# Antibody variants against a cold-shock domain protein

A lysine sits on a loop of the target, a cold-shock domain (CSD) protein, next to strands bearing a tyrosine, two phenylalanines and a histidine. Lysine offers a partner two kinds of chemistry, a greasy stem and a positively charged tip.

Target sequence: MIKGTCKWFNATKGYGFIAVEGEDDVFVHISEVQKCGITLEEGAVVTFEKQVGNNGKQSACNLALAE

Starting antibody Fv: VH: EVQLVQSGAEVKKPGSSVKVSCKASGGTLDRYTFSWVRQAPGQGLEWMGVIIFFFGATNYAQKFQGRVTITADESTSTAYMELSSLRSEDTAVYYCARSDELSPNIVYWGQGTLVTVSS VL: NFMLTQPHSVSESPGKTVTISCTRSSGSITSALFQWYQQRPGSAPTTVIYENTKRMSGVPDRFSGSIDSSSNSASLTISGLKTEDEADYYCQSADLVKRFNVFGGGTKLTVL

The two are predicted to dock like this:
Amino acid sequence: MIKGTCKWFNATKGYGFIAVEGEDDVFVHISEVQKCGITLEEGAVVTFEKQVGNNGKQSACNLALAE
Amino acid sequence: EVQLVQSGAEVKKPGSSVKVSCKASGGTLDRYTFSWVRQAPGQGLEWMGVIIFFFGATNYAQKFQGRVTITADESTSTAYMELSSLRSEDTAVYYCARSDELSPNIVYWGQGTLVTVSS
Amino acid sequence: NFMLTQPHSVSESPGKTVTISCTRSSGSITSALFQWYQQRPGSAPTTVIYENTKRMSGVPDRFSGSIDSSSNSASLTISGLKTEDEADYYCQSADLVKRFNVFGGGTKLTVL
């Protein structure tokens, strides 16, 4: 479980990025946001897991709002 | 300025395969999506599939499942589309198209590649 | 899955204004962004409008795009029609979750 802060998310383009302290930003796709039923906005604190894409790049999965 | 330069026209026999290339200028591929779109003579635009370069993730139109493969090579900034088991109905101009960002919004078009399938 | 429906053809006189519609069959028009392409005979498509209303560089300001939530449609409006505007026009949008693109069937614009 990784904690991060939404850097930005654009729902009409379908993606955004989550900032993690001391690490590179993590890509998040709109399909992961829809699974948890939230609106993801700049500054939202989230928990998530990393998954590795086909090209070795990382993205967020199992996304949830933090308390 | 973004430019998409495609490989040249090809003439193919039924049952063979074709692989069309699309070289992108003006930056890296890793922040974009690439679609392949074809247009048979006198017909409209037909979306074939997409690659999200950042992940290498693909999605294909159901009509082409099992016959189309879309790949990309980051080191050469080149996307590829391979269509197998060619038939005369596959005669068309094949376009690569790029998004502005990771979104599927098509903004930039290649010049097109004519593929003619004839015996 | 959704479809984008355009009129097959429209015509209007030089100097006048034409509007080409693009109606989304299911789901909200606002769920994704719309693009408009111009294709002249024998040429590749070129983008005239992207992201609903944004004009591509070099496209005259007499081209404009809009969306209308009440009719669930996008529109391309061309004012001050010129004979060089004769072309096929396609709208496009996407299903962002399922990662597929949808084109309208195209509209042939004739300038009489």

Binder residues carry H: for the heavy chain or L: for the light chain, and target residues have no prefix. Numbering runs sequentially along each chain, and CDR denotes one of the antibody's six recognition loops. All structures and outcomes here come from computation, not experiment.

Each round alters the working design, the best so far, and is compared with it. The starting antibody has no reliably predicted placement on the target, so its contacts cannot be assigned.

Round 1. H:Asp30Gly is predicted to be neutral. It removes a negative charge from CDR-H1 and gives the backbone more freedom. The antibody's placement is uncertain with either residue, and the starting sequence remains the working design.

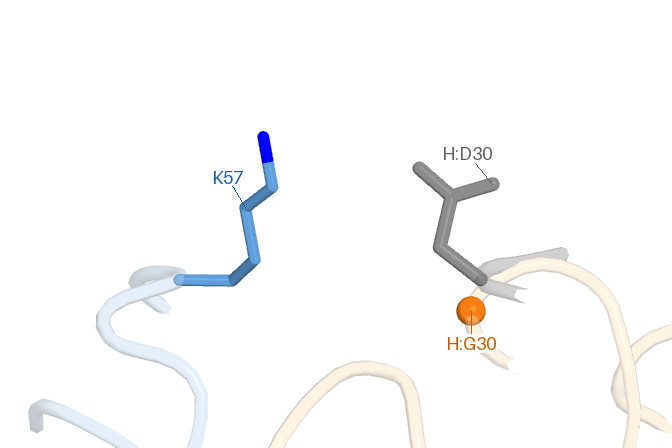
H:Asp30Gly is shown with Lys57, with the old side chain in gray, the new residue in orange and the target in blue. Throughout, dashed lines are the polar contacts of just the one model drawn; the text counts only contacts that most of the models share.

Round 2. The combination of H:Glu101Tyr, L:Glu51Arg and L:Val97His is inferior by the score and is dropped. CDR-H3 trades an acid for an aromatic ring, CDR-L2 reverses a charge, and CDR-L3 gains a polar ring. Losing two acids could be unhelpful near a lysine, but neither model is dependable enough to confirm this or to single out one change.

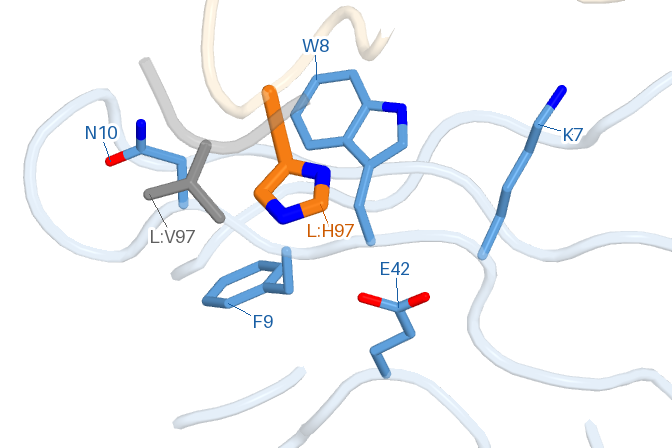
L:Val97His is shown with Lys7, Trp8, Phe9, Asn10 and Glu42, with the old binder laid onto the new pose.

Round 3. H:Phe55Arg is predicted to be deleterious, so the phenylalanine stays. A flat, hydrophobic ring in CDR-H2 gives way to a long, positively charged chain. The position may prefer a nonpolar residue, although there are no trustworthy contacts to test that inference.

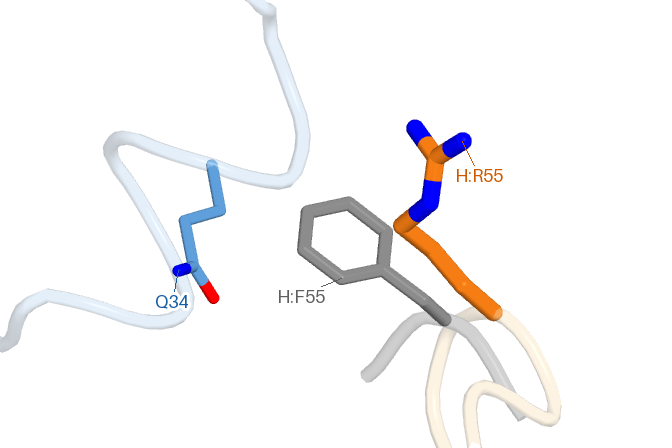
H:Phe55Arg appears with Gln34, with the old binder superposed on the new pose.

Round 4. Together, H:Phe54His, H:Ala57Val and L:Leu96Asn give a variant that is inferior by the score. Two hydrophobic side chains, in CDR-H2 and CDR-L3, become polar, while the alanine gains bulk. The binding arrangement remains unresolved, leaving the loss unexplained, and none of the three is kept.

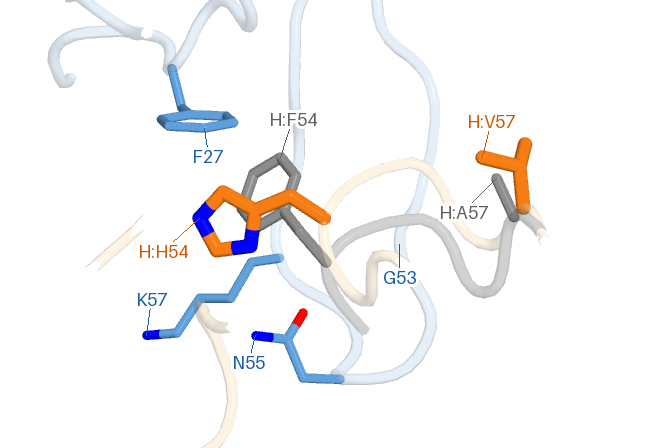
H:Phe54His and H:Ala57Val are drawn with Phe27, Gly53, Asn55 and Lys57, with the old binder overlaid on the new pose.

Round 5. H:Phe54Tyr, L:Thr30Ser and L:Glu51Tyr are predicted to be deleterious as a set and are discarded. They add a hydroxyl to a CDR-H2 ring, take a methyl from CDR-L1 and replace the CDR-L2 acid with an aromatic. Without a settled complex, the cost cannot be traced to any contact.

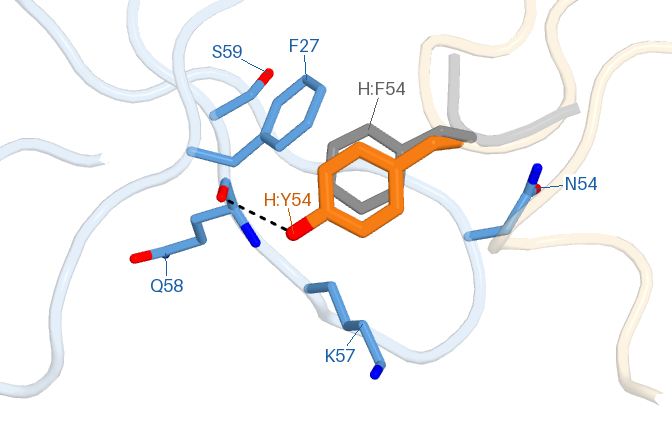
H:Phe54Tyr is shown with Phe27, Asn54, Lys57, Gln58 and Ser59, with the old binder fitted onto the new pose.

Round 6. With H:Phe55Arg, H:Gly56Asp and H:Ser103Arg, the antibody is inferior by the score, and the working design stands. Three charged side chains enter CDR-H2 and CDR-H3, and the placement stays doubtful. H:Phe55Arg is unfavorable alone in round 3, so it plausibly contributes here.

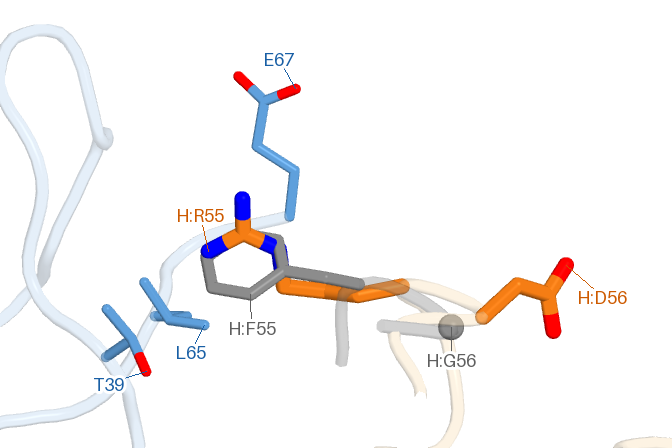
H:Phe55Arg and H:Gly56Asp appear with Thr39, Leu65 and Glu67, with the old binder laid onto the new pose.

Round 7. The single change L:Val97Ser is predicted to be deleterious and is not kept. Serine is smaller and more polar than valine, so the result suggests that nonpolar bulk is useful at this point in CDR-L3. Neither version docks convincingly enough to show why.

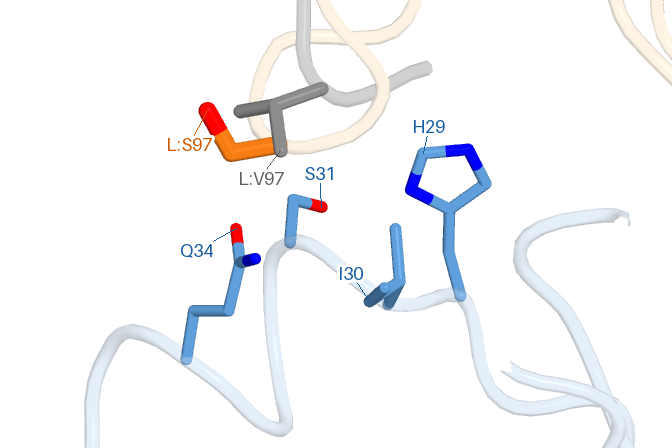
L:Val97Ser is shown with the target's His29, Ile30, Ser31 and Gln34.

Round 8. L:Arg99His leaves the design about level by the score. A long, charged CDR-L3 side chain becomes a shorter, mostly uncharged ring that can still form hydrogen bonds. No dependable contacts emerge for either, and the arginine stays.

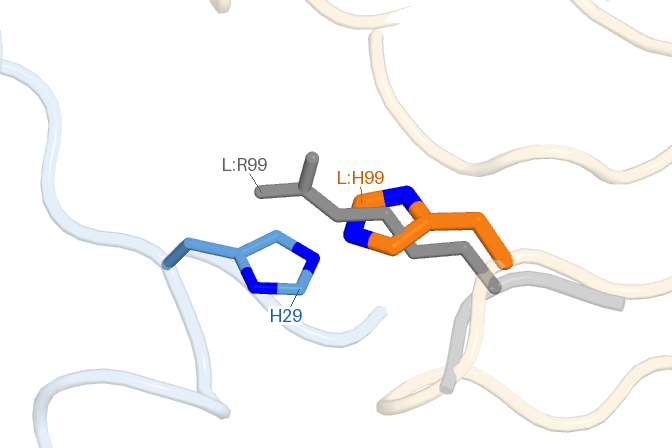
L:Arg99His is drawn with His29.

Round 9. H:Phe53Tyr is predicted to be beneficial and enters the working design. With one hydroxyl added in CDR-H2, the antibody now takes up a placement firm enough for contacts to be read. Yet the tyrosine itself has no consistent contact with the target, so direct interactions do not explain the gain.

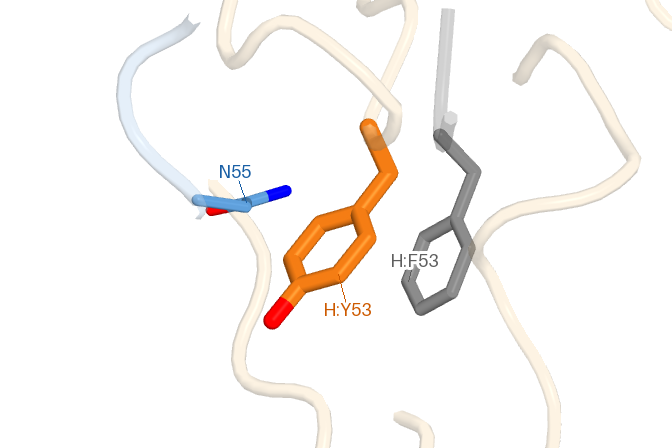
H:Phe53Tyr is shown with Asn55.

Round 10. By the score, H:Ser103Leu is inferior, and the serine is retained. In the working design, this CDR-H3 residue rests against Lys13 and hydrogen-bonds to its backbone. With leucine, the complex loses its defined arrangement. Leucine has no hydroxyl and needs more room, so a small polar residue probably fits better this close to the target's loop.

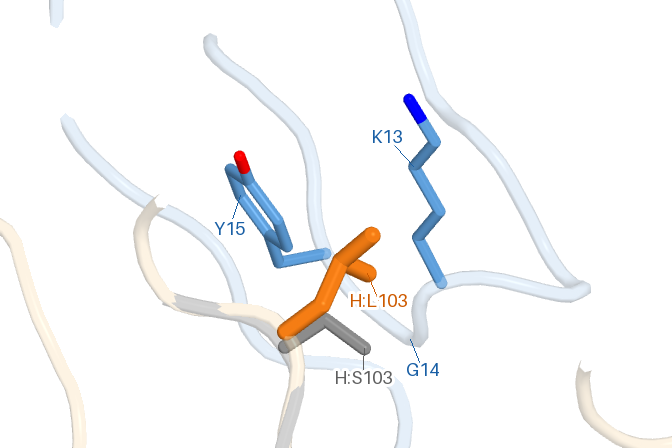
H:Ser103Leu appears with Lys13, Gly14 and Tyr15, with the variant laid onto the earlier design's pose.

Round 11. L:Leu33Tyr is superior by the score and is carried forward. This CDR-L1 position lies against Thr12 and Lys13 both before and after the change. Since the partners are the same, the gain may come from the quality of the fit: a broad, flat ring can cover a lysine's stem more fully than a branched leucine.

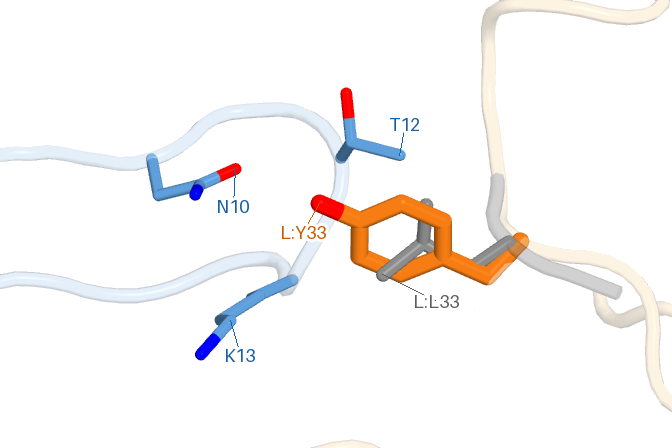
L:Leu33Tyr is shown with Asn10, Thr12 and Lys13.

Round 12. L:Leu96Val, in CDR-L3, is predicted to be beneficial and joins the working design. Leucine touches Thr12, Lys13 and Gly14. The shorter valine gives up Thr12, keeps the other two, reaches Ile30 and uses its backbone to hydrogen-bond to His29. Elsewhere, H:Phe55 leaves His29, L:Val97 leaves the target's Ser31, and H:Ser103 loses its hydrogen bond to the Lys13 backbone. The smaller side chain seems to let the antibody settle differently, with gains that outweigh these losses.

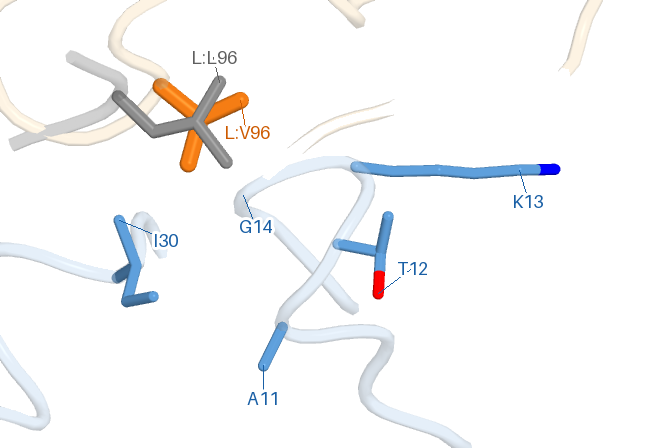
L:Leu96Val is drawn with Ala11, Thr12, Lys13, Gly14 and Ile30.

Round 13. H:Gly56Leu, H:Glu101Tyr and L:Val97Tyr together are far inferior by the score and are rejected. Beforehand, H:Gly56 only grazes Asn54, and L:Val97 nestles against the helical residues Ile30 and Gln34. H:Glu101 lies along Lys13, forms a salt bridge with it and hydrogen-bonds to Tyr15. Afterward, the antibody cannot be placed reliably. Tyrosine cannot replace the acid's charge pairing, and the larger residues at the other two positions may crowd the interface, but their separate costs are unknown.

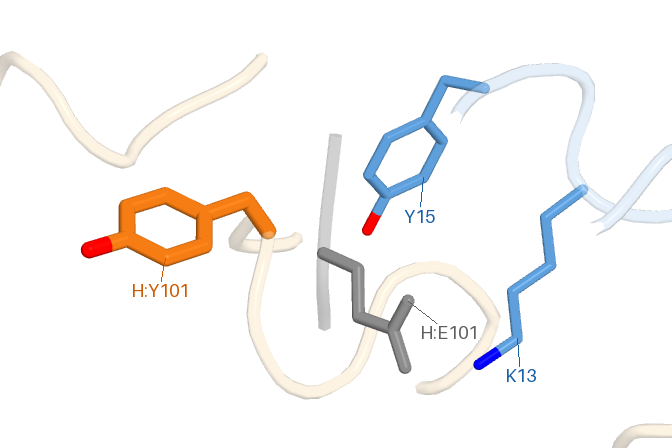
H:Glu101Tyr is shown with Lys13 and Tyr15, with the variant superposed on the earlier design's pose.

Round 14. H:Tyr53Phe, H:Phe55Val and H:Glu101Asp are predicted to be strongly beneficial together, and all three are adopted. H:Tyr53, which by now leans on Asn55, reverts to a phenylalanine that contacts Asn54 and hydrogen-bonds to it through the binder's backbone. H:Val55 keeps the contact with Phe27 but gives up Ser59 and a bond between its own backbone and that of Asn54. H:Asp101 preserves the Lys13 salt bridge without lying along the lysine, and it touches Tyr15 where glutamate makes a hydrogen bond. Meanwhile, the framework residue H:Glu74 gains a hydrogen bond to Asn55, and L:Val96 loses Ile30. Three smaller side chains may let the heavy chain seat more comfortably, though no single change can take the credit. The reversion also shows that the hydroxyl from round 9 is dispensable in this setting.

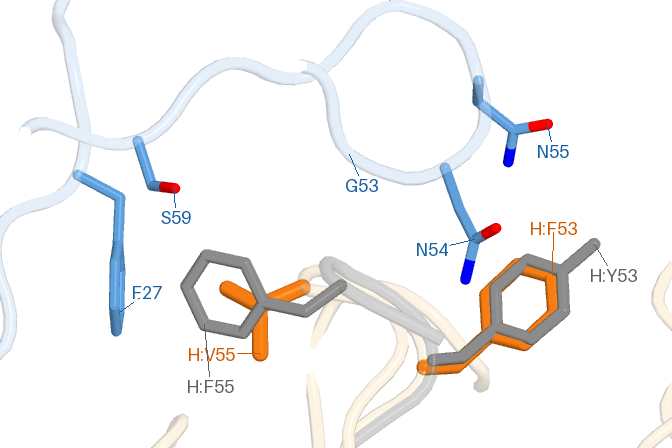
H:Phe55Val and H:Tyr53Phe appear with Phe27, Gly53, Asn54, Asn55 and Ser59.

Round 15. The variant carrying H:Phe54Met, H:Ser103Gln and L:Tyr33Gln is predicted to be strongly deleterious and is set aside. H:Phe54 spans Phe27 and Lys57, whereas methionine reaches only Phe27. H:Gln103 still meets Lys13, as serine does, but L:Gln33 loses that lysine and keeps only Thr12. Hydrogen bonds also disappear between the H:Phe53 backbone and Asn54, between H:Glu74 and Asn55, and between the H:Leu102 backbone and Tyr15. One reading is that the two rings, each resting on a lysine, brace the wider interface, although the extra bulk at H:103 could also contribute.

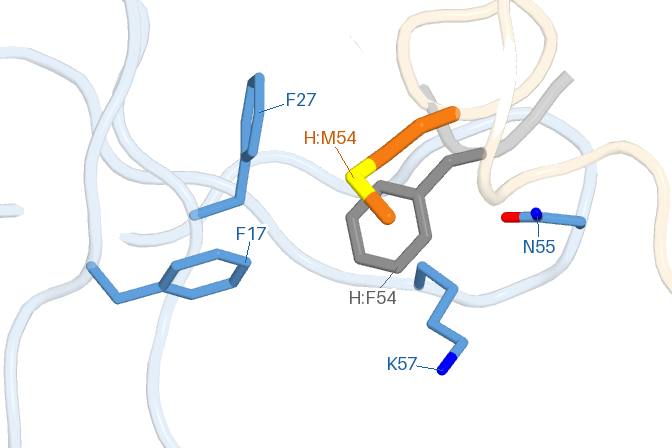
H:Phe54Met is drawn with Phe17, Phe27, Asn55 and Lys57.

Round 16. L:Ser31Asp is predicted to be neutral, and the working design keeps serine. Both residues merely brush Ala11 and Thr12. This CDR-L1 position appears to lie at the rim of the interface, where an added charge can stay in water at little cost or benefit.

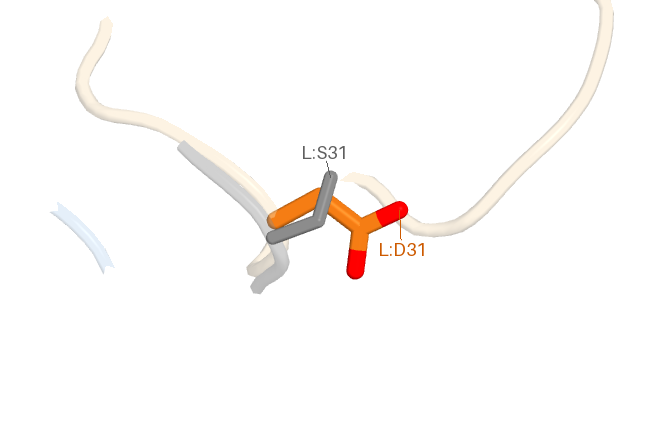
L:Ser31Asp is shown with no target residue near enough to draw.

Round 17. L:Arg99Ser is roughly equivalent by the score and is not adopted. Arginine both lies against His29 and hydrogen-bonds to it, while serine keeps only the bond. CDR-H2 shifts as well: H:Phe53 exchanges its Asn54 interactions for contact with Lys57, which H:Phe54 loses. H:Val55 picks up Ser59, and the backbones of H:Gly56 and Asn54 form a hydrogen bond. These gains and losses may simply balance.

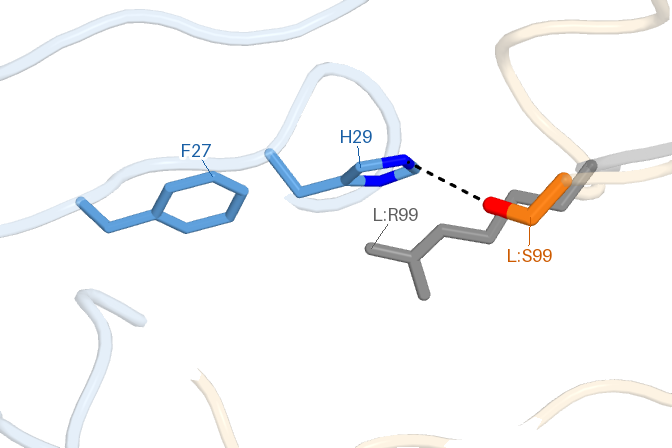
L:Arg99Ser is shown with Phe27 and His29.

The best design overall is the one from round 14, which is far superior to the start by the score and has a confidently predicted interface. It carries H:Phe55Val, H:Glu101Asp, L:Leu33Tyr and L:Leu96Val, with H:53 back at its original phenylalanine.

Final sequence: VH: EVQLVQSGAEVKKPGSSVKVSCKASGGTLDRYTFSWVRQAPGQGLEWMGVIIFFVGATNYAQKFQGRVTITADESTSTAYMELSSLRSEDTAVYYCARSDDLSPNIVYWGQGTLVTVSS VL: NFMLTQPHSVSESPGKTVTISCTRSSGSITSAYFQWYQQRPGSAPTTVIYENTKRMSGVPDRFSGSIDSSSNSASLTISGLKTEDEADYYCQSADVVKRFNVFGGGTKLTVL

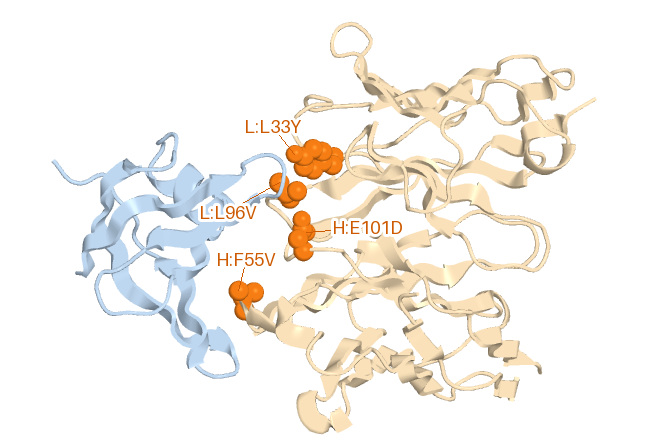
The whole final complex is shown with the target in pale blue, the binder in pale orange and the side chains that differ from the start as orange spheres.

The predictions favor a binder that meets both halves of Lys13. H:Asp101 and L:Glu51 pair with its charge, while an aromatic at L:33, a compact valine at L:96 and a small serine at H:103 gather around it.

On the strands, the favored side chains are hydrophobic. H:Phe54, H:Val55 and H:Leu102 cover Phe27, with H:Phe54 also reaching Lys57 and H:Leu102 reaching Tyr15. A modest nonpolar residue at L:97 suits Ile30 and Gln34. The backbones of H:Phe53, H:Leu102 and L:Val96 add hydrogen bonds to Asn54, Tyr15 and His29, respectively, and H:Glu74 bonds to Asn55. There is latitude at L:31, and at L:99, where either arginine or serine can bond to His29.

Single changes argue against arginine at H:55, leucine at H:103 and serine at L:97. Less directly, because the evidence comes from combined changes, the predictions also disfavor giving up the acids at H:101 and L:51, replacing H:Phe54 or L:Tyr33, and adding bulk at H:56 or L:97.